Interviewer: The target's chain ends in an alanine, and the starting antibody Fv gathers side chains from both of its chains around it. The target is a DUF4287 domain-containing protein from Bacteroidota.

Its sequence is: MNKINLTAYYATIKKKTGKTPGDFKTLAITKGYFENGILKPTIKAAEVIAWLKADFGLGHGHSLAIYHSLKEDVGQA

The starting design is: VH: EVQLQQSGAELVKPGASVKLSCTASGFTITNYNIHWVKQRPEQGLEWIGRINTKDGDTRYDPKFQGKATITADTSSNSAYLQVSSLTSEDTAVYYCARLSFPSVRMDYWGQGTSVTVSS VL: DIQMTQTTSSLSASLGDRVTISCRASQDIRDILNWYQQKPDGTVKLLIYYADLLQSGVPSRFSGSGSGTDYSLTISNLEQEDVATYFCQQVYRLPLTFGGGTKLEIK

Predicted starting complex, target first:
């Protein structure tokens, strides 16, 4: 199930970094990634993942989970 | 290795129904949403719908509401697509695919099942 | 519904070429776009997700780019095995929708 799978990712991320998806959104806002409450179109997935790997030591899957959370208006696929 | 194995080709008459199967190996389907995609001859891909295999929740493209029914059976690690009231427009190859979170991608597809509706 | 348009339905190129396949969305899909390859035998394989991320096991000569409504798949150093039809897909909103496909042939 989508929600349960993401919950496990976020729990592990919190154990590793001490941070929730909300904390990462705040950091992303401070970093200038957001405009008008949404992720800027010029900020690409690869850039966000590189940032999370470099600054927080997250693996690829965990970085993707945070990137997904920054796209919080995305679907029920 | 991850695989989705689909049932064999179907030759069916107009007005009938067909039920196609999609069996997963190398992963447990309750950890993924299973999607169904239709491809008519010489045409593109159409998303039919998907099922959350853990709780049974389904979502359909409105064009397939009432036409398609998606189900899952966790004990057989399988998902199913039923297409009812068959017409020539239902002649197609039908694919199942798993959707991988958090990336929101269909990373593994079945081999497709050919359905031919003959008058 | 979000319409996905691939204006080029077929494309012919030579071995070693660089080709670019375009995909346009009817509204901003915020980089929630995938690219798939369908071989002539019907086999479907994911190439690119989130517009620019390469799927594991896919050769690095495949790349994705674009934002907003305009996206592209680029294949550099074209090989015989790249003969296929290429589809874009938005996964931003239900119903999920695909582009019409671009058939690539080697001349």
């Amino acid at each position: 199930m989508n929600k349960i799978n993401l919950t496990a990712y976020y729990a592990t991320i919190k154990k590793k970094t001490g941070k929730t998806p909300g904390d990462f959104k705040t950091l992303a806002i401070t970093k200038g990634y957001f405009e008008n409450g949404i992720l800027k179109p010029t900020i690409k997935a690869a850039e966000v993942i590189a940032w999370l790997k470099a600054d927080f030591g997250l693996g690829h899957g965990h970085s993707l989970a945070i990137y997904h959370s920054l796209k919080e208006d995305v679907g029920q696929a | 290795e991850v695989q989705l194995q689909q049932s064999g080709a179907e030759l069916v008459k107009p007005g009938a129904s067909v039920k196609l199967s999609c069996t997963a190996s190398g992963f447990t389907i309750t950890n993924y949403n299973i999607h169904w995609v239709k491809q008519r001859p010489e045409q593109g891909l159409e998303w039919i719908g998907r099922i959350n295999t853990k709780d049974g929740d389904t979502r359909y493209d409105p064009k397939f509401q009432g036409k398609a029914t998606i189900t899952a059976d966790t004990s057989s690690n399988s998902a199913y697509l039923q297409v009812s009231s068959l017409t020539s427009e239902d002649t197609a190859v039908y694919y199942c695919a798993r959707l991988s979170f958090p990336s929101v991608r269909m990373d593994y597809w079945g081999q497709g099942t050919s359905v031919t509706v003959s008058s | 519904d979000i319409q996905m348009t691939q204006t080029t339905s077929s494309l012919s190129a030579s071995l070693g070429d660089r080709v670019t396949i375009s995909c346009r969305a009817s509204q901003d899909i915020r980089d929630i776009l995938n690219w798939y390859q369908q071989k002539p035998d019907g086999t479907v394989k994911l190439l690119i997700y989130y517009a620019d991320l390469l799927q594991s096991g896919v050769p690095s000569r495949f790349s994705g780019s674009g934002s907003g409504t305009d996206y592209s798949l680029t294949i550099s150093n074209l090989e015989q095995e790249d003969v296929a039809t290429y589809f874009c897909q938005q996964v931003y909103r239900l119903p999920l929708t695909f582009g019409g496909g671009t058939k690539l042939e080697i001349k």

What are we judging from?

Designer: The structures and outcomes are all computed, with no measured affinities behind them. Numbering runs sequentially along each chain, making that alanine the target's Ala77. Each mutant is made from, and compared with, the best design so far, the baseline.

Interviewer: Is the antibody a worse binder after light-chain Tyr50Ser?

Designer: Yes, it is predicted to bind worse. In CDR-L2, the tyrosine lies against the target's Ala45, Leu64 and Tyr67 and hydrogen-bonds to its His68. Serine may be too small and polar for that greasy patch, though the mutant's pose is too uncertain to tell.

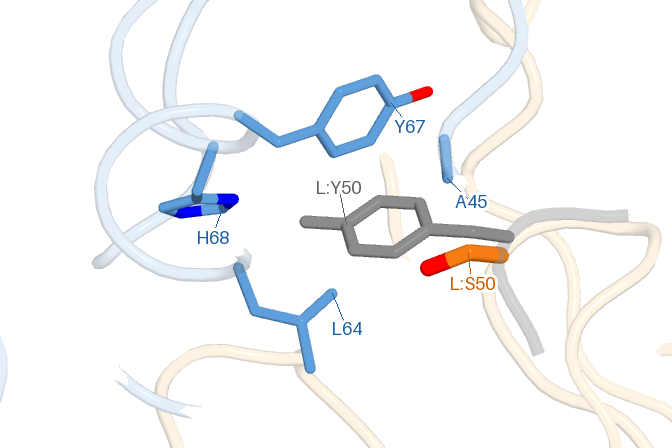
Light-chain Tyr50Ser by the target's Ala45, Leu64, Tyr67 and His68, with the old side chain gray, the new one orange and target residues blue. Dashes in these pictures mark polar contacts in a single prediction; only those that persist from model to model count as bonds in the text.

Interviewer: Does light-chain Tyr92Met make it stick better?

Designer: No, predicted binding gets worse. This CDR-L3 tyrosine hydrogen-bonds to the target's Asp73 and pairs backbones with its Gly75. Methionine has no hydroxyl to offer an aspartate, a possible cause, but no reliable pose emerges.

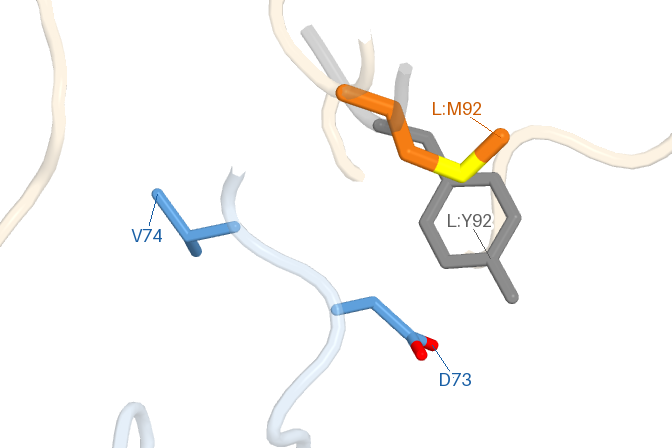
Light-chain Tyr92Met near the target's Asp73 and Val74.

Interviewer: Does heavy-chain Arg59Gln raise, lower or preserve binding?

Designer: It lowers predicted binding. The CDR-H2 arginine hydrogen-bonds to the target's Gln76, whereas glutamine, perhaps too short, finds no lasting partner. Light-chain Ile32 also loses the target's Val74.

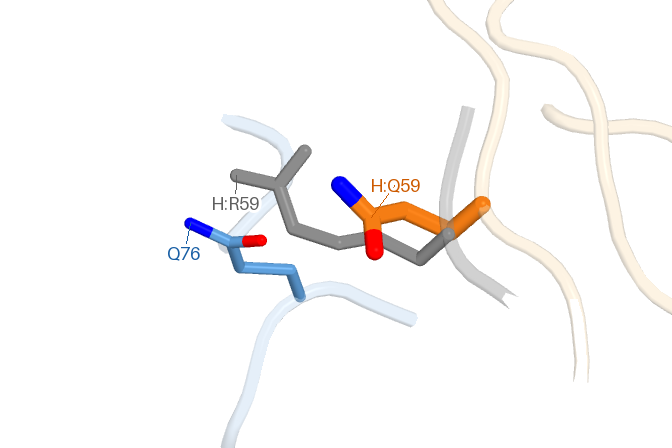
Heavy-chain Arg59Gln with the target's Gln76.

Interviewer: Should light-chain Val91Ile keep, gain or lose binding?

Designer: It is expected to keep it. Either side chain at this CDR-L3 position only grazes the target's Val74 and Ala77, so the extra carbon seems to add little. The baseline stays.

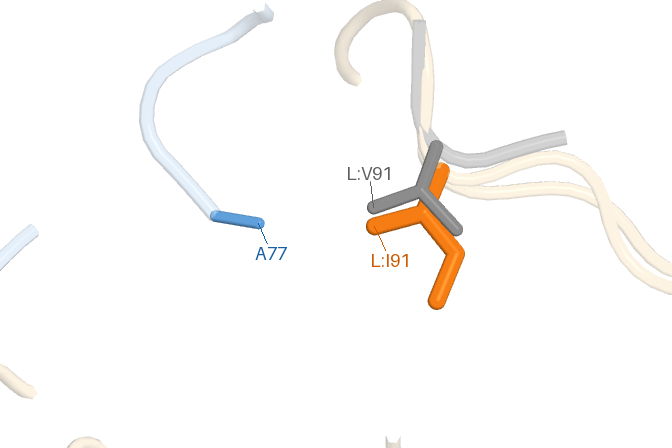
Light-chain Val91Ile beside the target's Ala77.

Interviewer: Take light-chain Arg30Tyr and Tyr49Gln together: better, worse or equivalent?

Designer: A far worse binder, by prediction. In the baseline, CDR-L1 Arg30 hydrogen-bonds through its backbone to the target's Lys71, despite their like charges. Framework Tyr49 hydrogen-bonds to the target's His60 and rests on its Leu64. The mutant has no dependable pose, and the blame can't be divided.

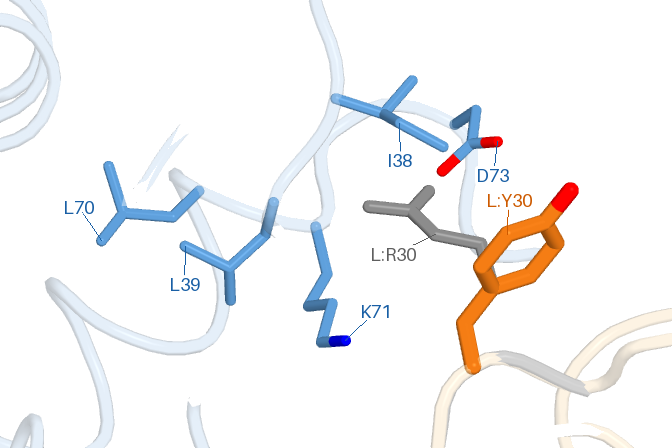
Light-chain Arg30Tyr, overlaid on the earlier design's pose, near the target's Ile38, Leu39, Leu70, Lys71 and Asp73.

Interviewer: Is it a worse binder with heavy-chain Asn52Gln?

Designer: No, modelled binding is about the same. The CDR-H2 asparagine only brushes the target's Met1, and glutamine makes no stable contact. A hydrogen bond from light-chain Ser67 to the target's Lys44 disappears at no evident cost. The baseline is unchanged.

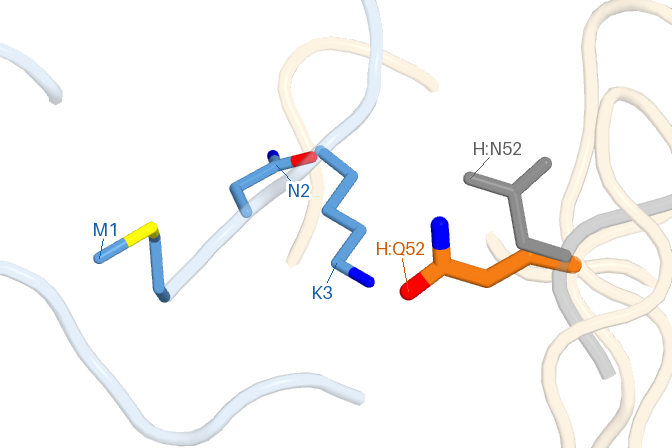
Heavy-chain Asn52Gln near the target's Met1, Asn2 and Lys3.

Interviewer: Does heavy-chain Arg105Gly help it stick?

Designer: Yes, predicted binding improves, and this becomes the baseline. Neither residue at this CDR-H3 position holds the target, so the effect is presumably indirect, perhaps through loop flexibility or reduced positive charge. Heavy-chain Phe101 gains packing on the target's Lys3, while light-chain Ser67 loses its bond to Lys44.

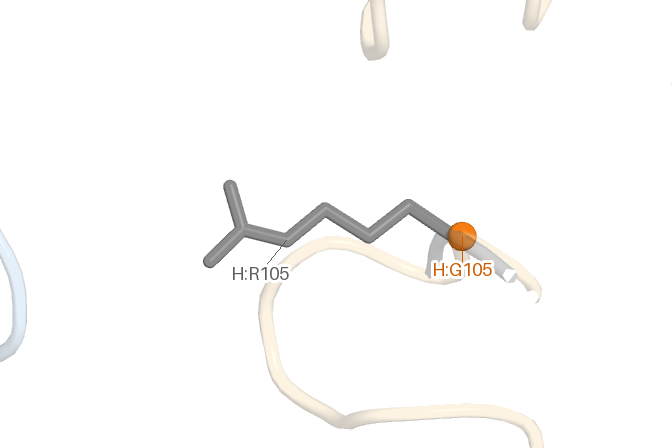
Heavy-chain Arg105Gly, with no target residue near enough to draw.

Interviewer: What does heavy-chain Phe101Tyr do to binding?

Designer: It raises predicted binding, and is carried forward. In CDR-H3, phenylalanine packs against the target's Lys3, Leu6 and His68. Tyrosine keeps Leu6 and His68, trades Lys3 for Asn2 and Ala77, and hydrogen-bonds to Ala77's backbone. A ring with a polar tip seems to suit a spot offering both hydrophobic surface and exposed backbone. Heavy-chain Lys54 also picks up the target's Ile4.

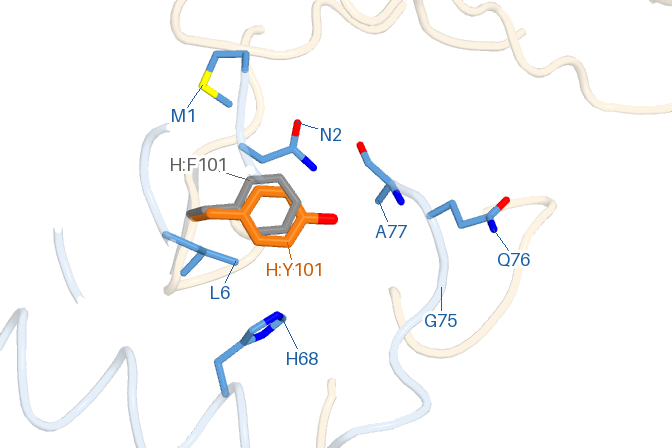
Heavy-chain Phe101Tyr among the target's Asn2, Leu6, His68 and Ala77.

Interviewer: Is heavy-chain Arg50Thr likely to keep, gain or lose binding?

Designer: It is predicted to lose a great deal. This CDR-H2 arginine hydrogen-bonds to the backbone of the target's Gln76; threonine instead packs against Met1 and Ala77. Heavy-chain His35, Leu99 and Tyr101 all lose interactions with Ala77, suggesting a loosened grip on the target's tail. New contacts, including a salt bridge from light-chain Arg30 to the target's Asp73, don't compensate.

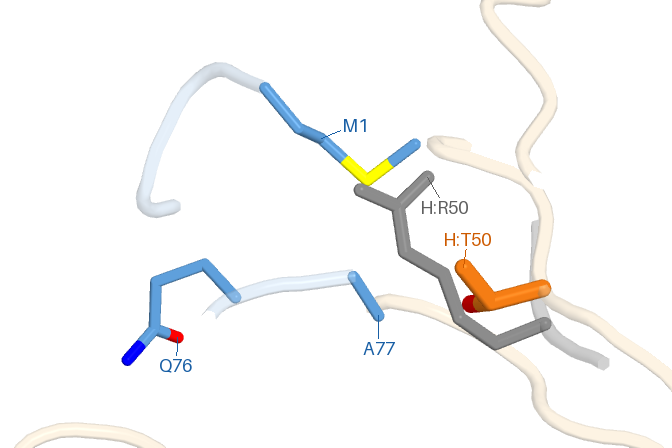
Heavy-chain Arg50Thr with the target's Met1, Gln76 and Ala77.

Interviewer: How do you rate heavy-chain Val104Ile with light-chain Tyr50Thr?

Designer: A worse binder, as computed. The CDR-H3 isoleucine packs against the target's His68, which valine only skims. Threonine keeps the target's Tyr67 but gives up Leu64 and the hydrogen bond to His68. Heavy-chain Tyr101 and Pro102 stop packing on His68 too, although Pro102 gains a backbone bond to it. Either change could be responsible.

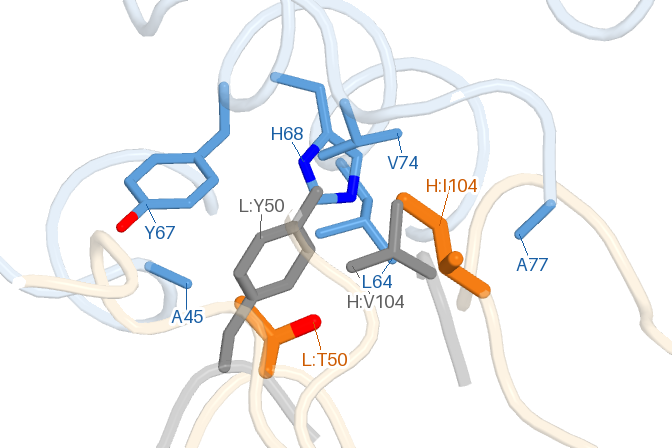
Light-chain Tyr50Thr and heavy-chain Val104Ile around the target's Leu64, Tyr67, His68 and Val74.

Interviewer: Do light-chain Leu53Asn and Arg93Ser together make a worse binder?

Designer: Yes, far worse in the prediction. CDR-L2 Leu53 covers the target's hydrophobic Ala45, Ala46 and Ile49, and CDR-L3 Arg93 forms a salt bridge with its Asp73. Asparagine is polar and serine uncharged, so either could hurt, but the mutant yields no trustworthy pose.

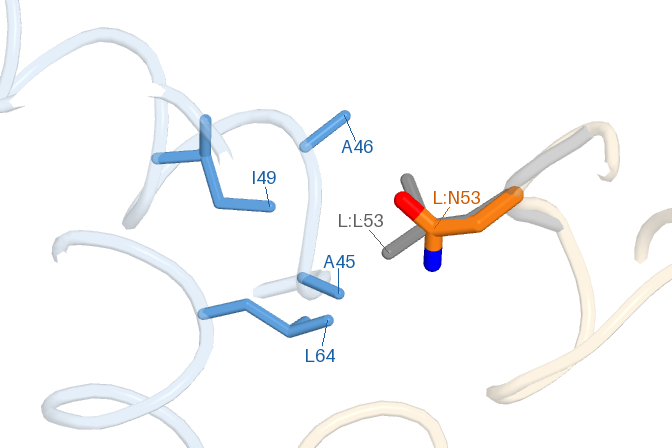
Light-chain Leu53Asn, overlaid on the earlier design's pose, by the target's Ala45, Ala46, Ile49 and Leu64.

Interviewer: Does light-chain Leu96Lys make it stick better?

Designer: No, it makes predicted binding much worse. The CDR-L3 leucine sits against the target's Ala77, which lysine scarcely reaches. Heavy-chain His35 lets go of Ala77, and heavy-chain Arg50 loses its bond to Gln76. A charge is probably hard to accommodate where the antibody's chains meet.

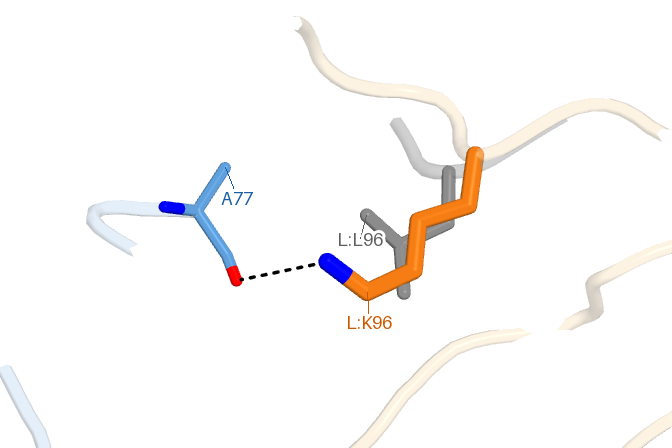
Light-chain Leu96Lys beside the target's Ala77.

Interviewer: Does heavy-chain Arg50Gly raise, lower or preserve binding?

Designer: It lowers it in the model. Glycine hardly meets the target's Met1, and, as with threonine, the bonds to Gln76 and from heavy-chain His35 to Ala77 vanish. Heavy-chain Asn33 and Asn52 gain hydrogen bonds to the backbone of the target's Asn2, which might soften the loss. Arginine's long reach appears to matter.

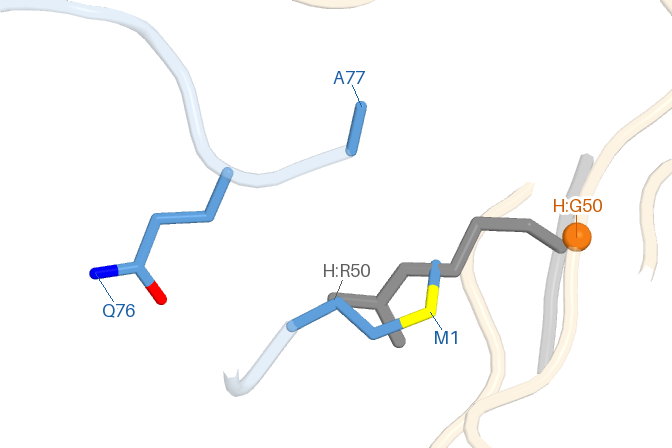
Heavy-chain Arg50Gly with the target's Met1, Gln76 and Ala77.

Interviewer: Would you expect light-chain Tyr50Val to keep, gain or lose binding?

Designer: It is predicted to gain, and becomes the baseline. Like threonine, valine keeps the target's Tyr67 but drops Leu64 and His68, so the ring is dispensable here. Heavy-chain Asn31 now packs on the target's Asn2 and pairs backbones with Lys3 and Ile4, while heavy-chain His35 loses its bond to Ala77. Nonpolar character may be what tyrosine and valine offer over serine and threonine, but serine was tried on an earlier baseline and threonine alongside another change.

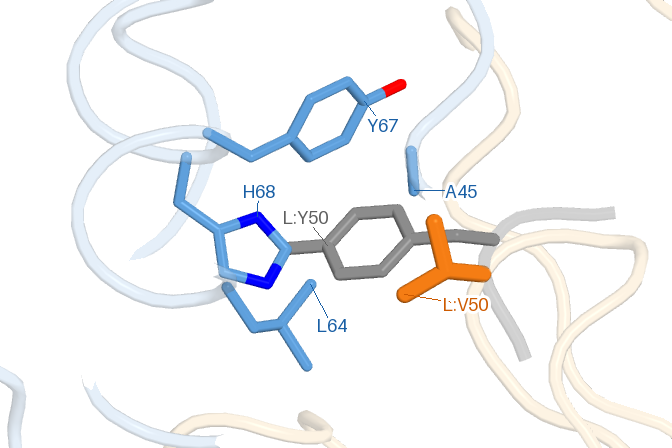
Light-chain Tyr50Val by the target's Ala45, Leu64, Tyr67 and His68.

Interviewer: And light-chain Arg30Leu: better, worse or equivalent?

Designer: A much worse binder, the prediction says. Leucine keeps the backbone bond and packing with the target's Lys71 and removes the like-charge pairing, so local contacts don't explain it. Farther off, heavy-chain Asn31 loses its hold on the target's Asn2, Lys3 and Ile4, though heavy-chain His35 regains its bond to Ala77.

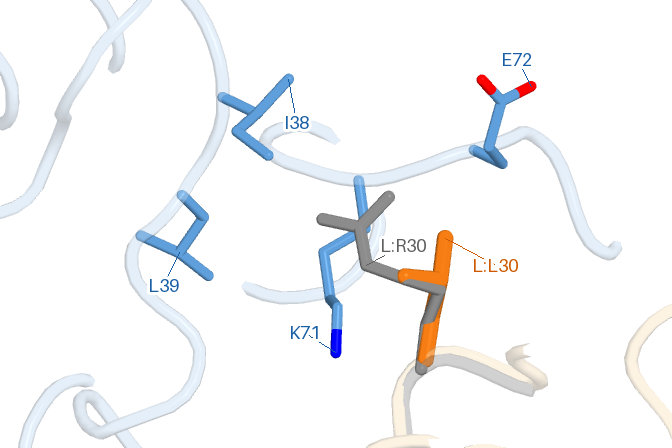
Light-chain Arg30Leu near the target's Ile38, Leu39, Lys71 and Glu72.

Interviewer: Is it a worse binder after light-chain Asp31Tyr?

Designer: Yes, it is predicted to bind far worse. This CDR-L1 aspartate forms a salt bridge with the target's Lys44. Bulky, neutral tyrosine can't replace that charge, a plausible cause, although the mutant can't be placed with confidence.

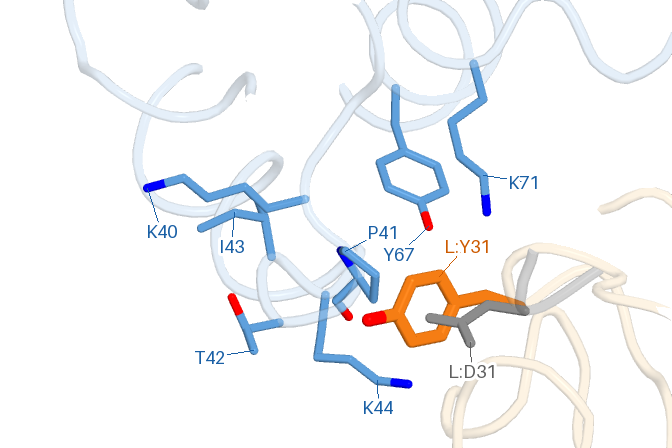
Light-chain Asp31Tyr, overlaid on the earlier design's pose, near the target's Lys40, Lys44, Tyr67 and Lys71.

Interviewer: Do heavy-chain Lys54Ser and Ser100Ala together make it stick better?

Designer: Yes, computed binding improves, and both enter the baseline. In CDR-H3, alanine packs against the target's Lys3, which serine merely grazes. In CDR-H2, lysine brushes the target's Asn2 and Ile4, and its replacement only Ile4. Heavy-chain Tyr101 loses a bond to the backbone of the target's Gly75. Closer packing or less positive charge near Lys3 might help, but neither change is tested alone.

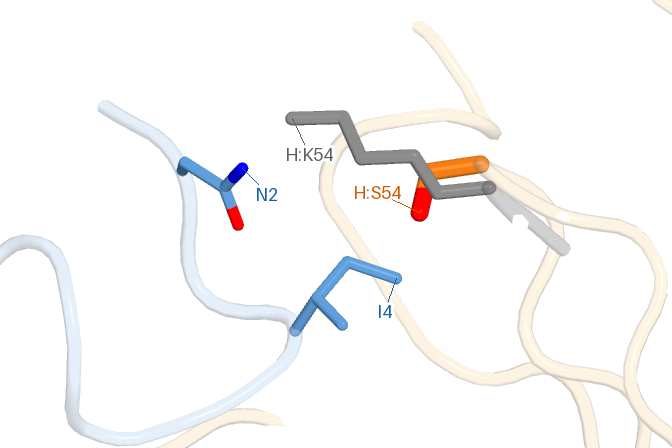
Heavy-chain Lys54Ser near the target's Asn2 and Ile4.

Interviewer: What does light-chain Arg30Asp do to binding?

Designer: It lowers predicted binding sharply. Aspartate keeps the contacts with the target's Lys71 and even adds a salt bridge. Yet heavy-chain Arg50, Arg59 and Tyr101 lose contacts with the target's Ala77, Gln76 and Gly75, respectively. Arginine may help set the overall pose, since leucine also disturbs distant contacts, but its own contacts don't show how.

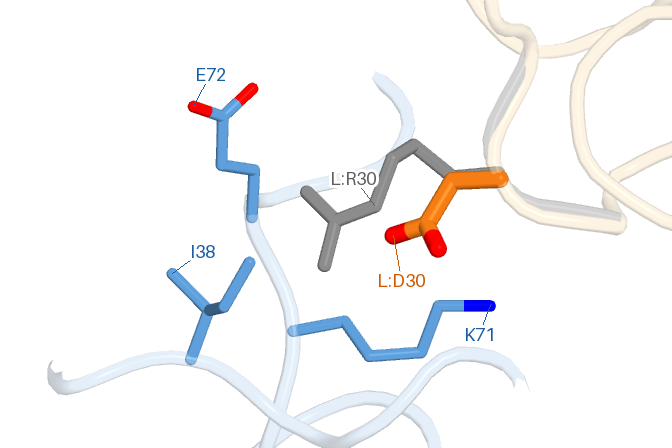
Light-chain Arg30Asp near the target's Ile38, Lys71 and Glu72.

Interviewer: Which design comes out best overall?

Designer: The one carrying heavy-chain Lys54Ser, Ser100Ala, Phe101Tyr and Arg105Gly with light-chain Tyr50Val. It is predicted to bind far better than the start, with a confidently modelled interface.

Its sequence is: VH: EVQLQQSGAELVKPGASVKLSCTASGFTITNYNIHWVKQRPEQGLEWIGRINTSDGDTRYDPKFQGKATITADTSSNSAYLQVSSLTSEDTAVYYCARLAYPSVGMDYWGQGTSVTVSS VL: DIQMTQTTSSLSASLGDRVTISCRASQDIRDILNWYQQKPDGTVKLLIYVADLLQSGVPSRFSGSGSGTDYSLTISNLEQEDVATYFCQQVYRLPLTFGGGTKLEIK

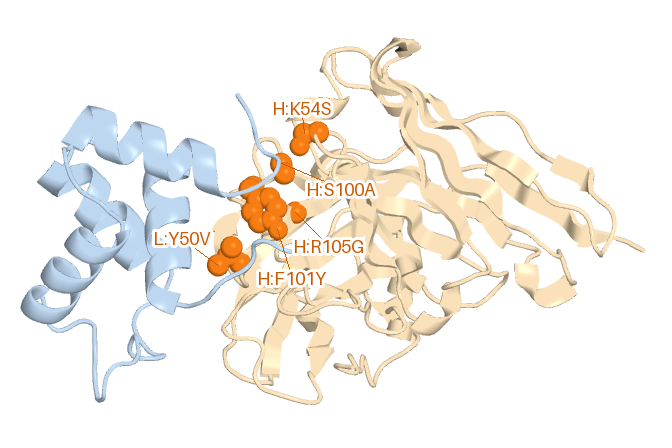
The final complex, with the target pale blue, the binder pale orange and side chains differing from the start as orange spheres.

Interviewer: So what does this target want from a binder?

Designer: The predictions favor holding both ends of its chain. At the Gln76–Ala77 tail, that means long hydrogen-bond donors, heavy-chain Arg50 and Arg59, and a nonpolar light-chain Leu96. Heavy-chain Tyr101 spans both ends with its ring and hydroxyl, while heavy-chain Asn31 pairs backbones with the target's Lys3 and Ile4. The CDR-H3 loop does better with glycine than arginine at heavy-chain 105.

Around the target's Leu64, the favored design has hydrophobic cover from heavy-chain Pro102 and light-chain Tyr49 and Leu53, with valine at light-chain 50. The predictions also favor light-chain Asp31 opposite the target's Lys44, and keeping light-chain Tyr92 and Arg30.

They argue against shortening the arginines that hold the tail, putting lysine beside Ala77, or using a small polar residue at light-chain 50. They also argue against replacing light-chain Arg30 just because it sits near a like charge: even with a new salt bridge there, the whole complex is predicted to bind far worse.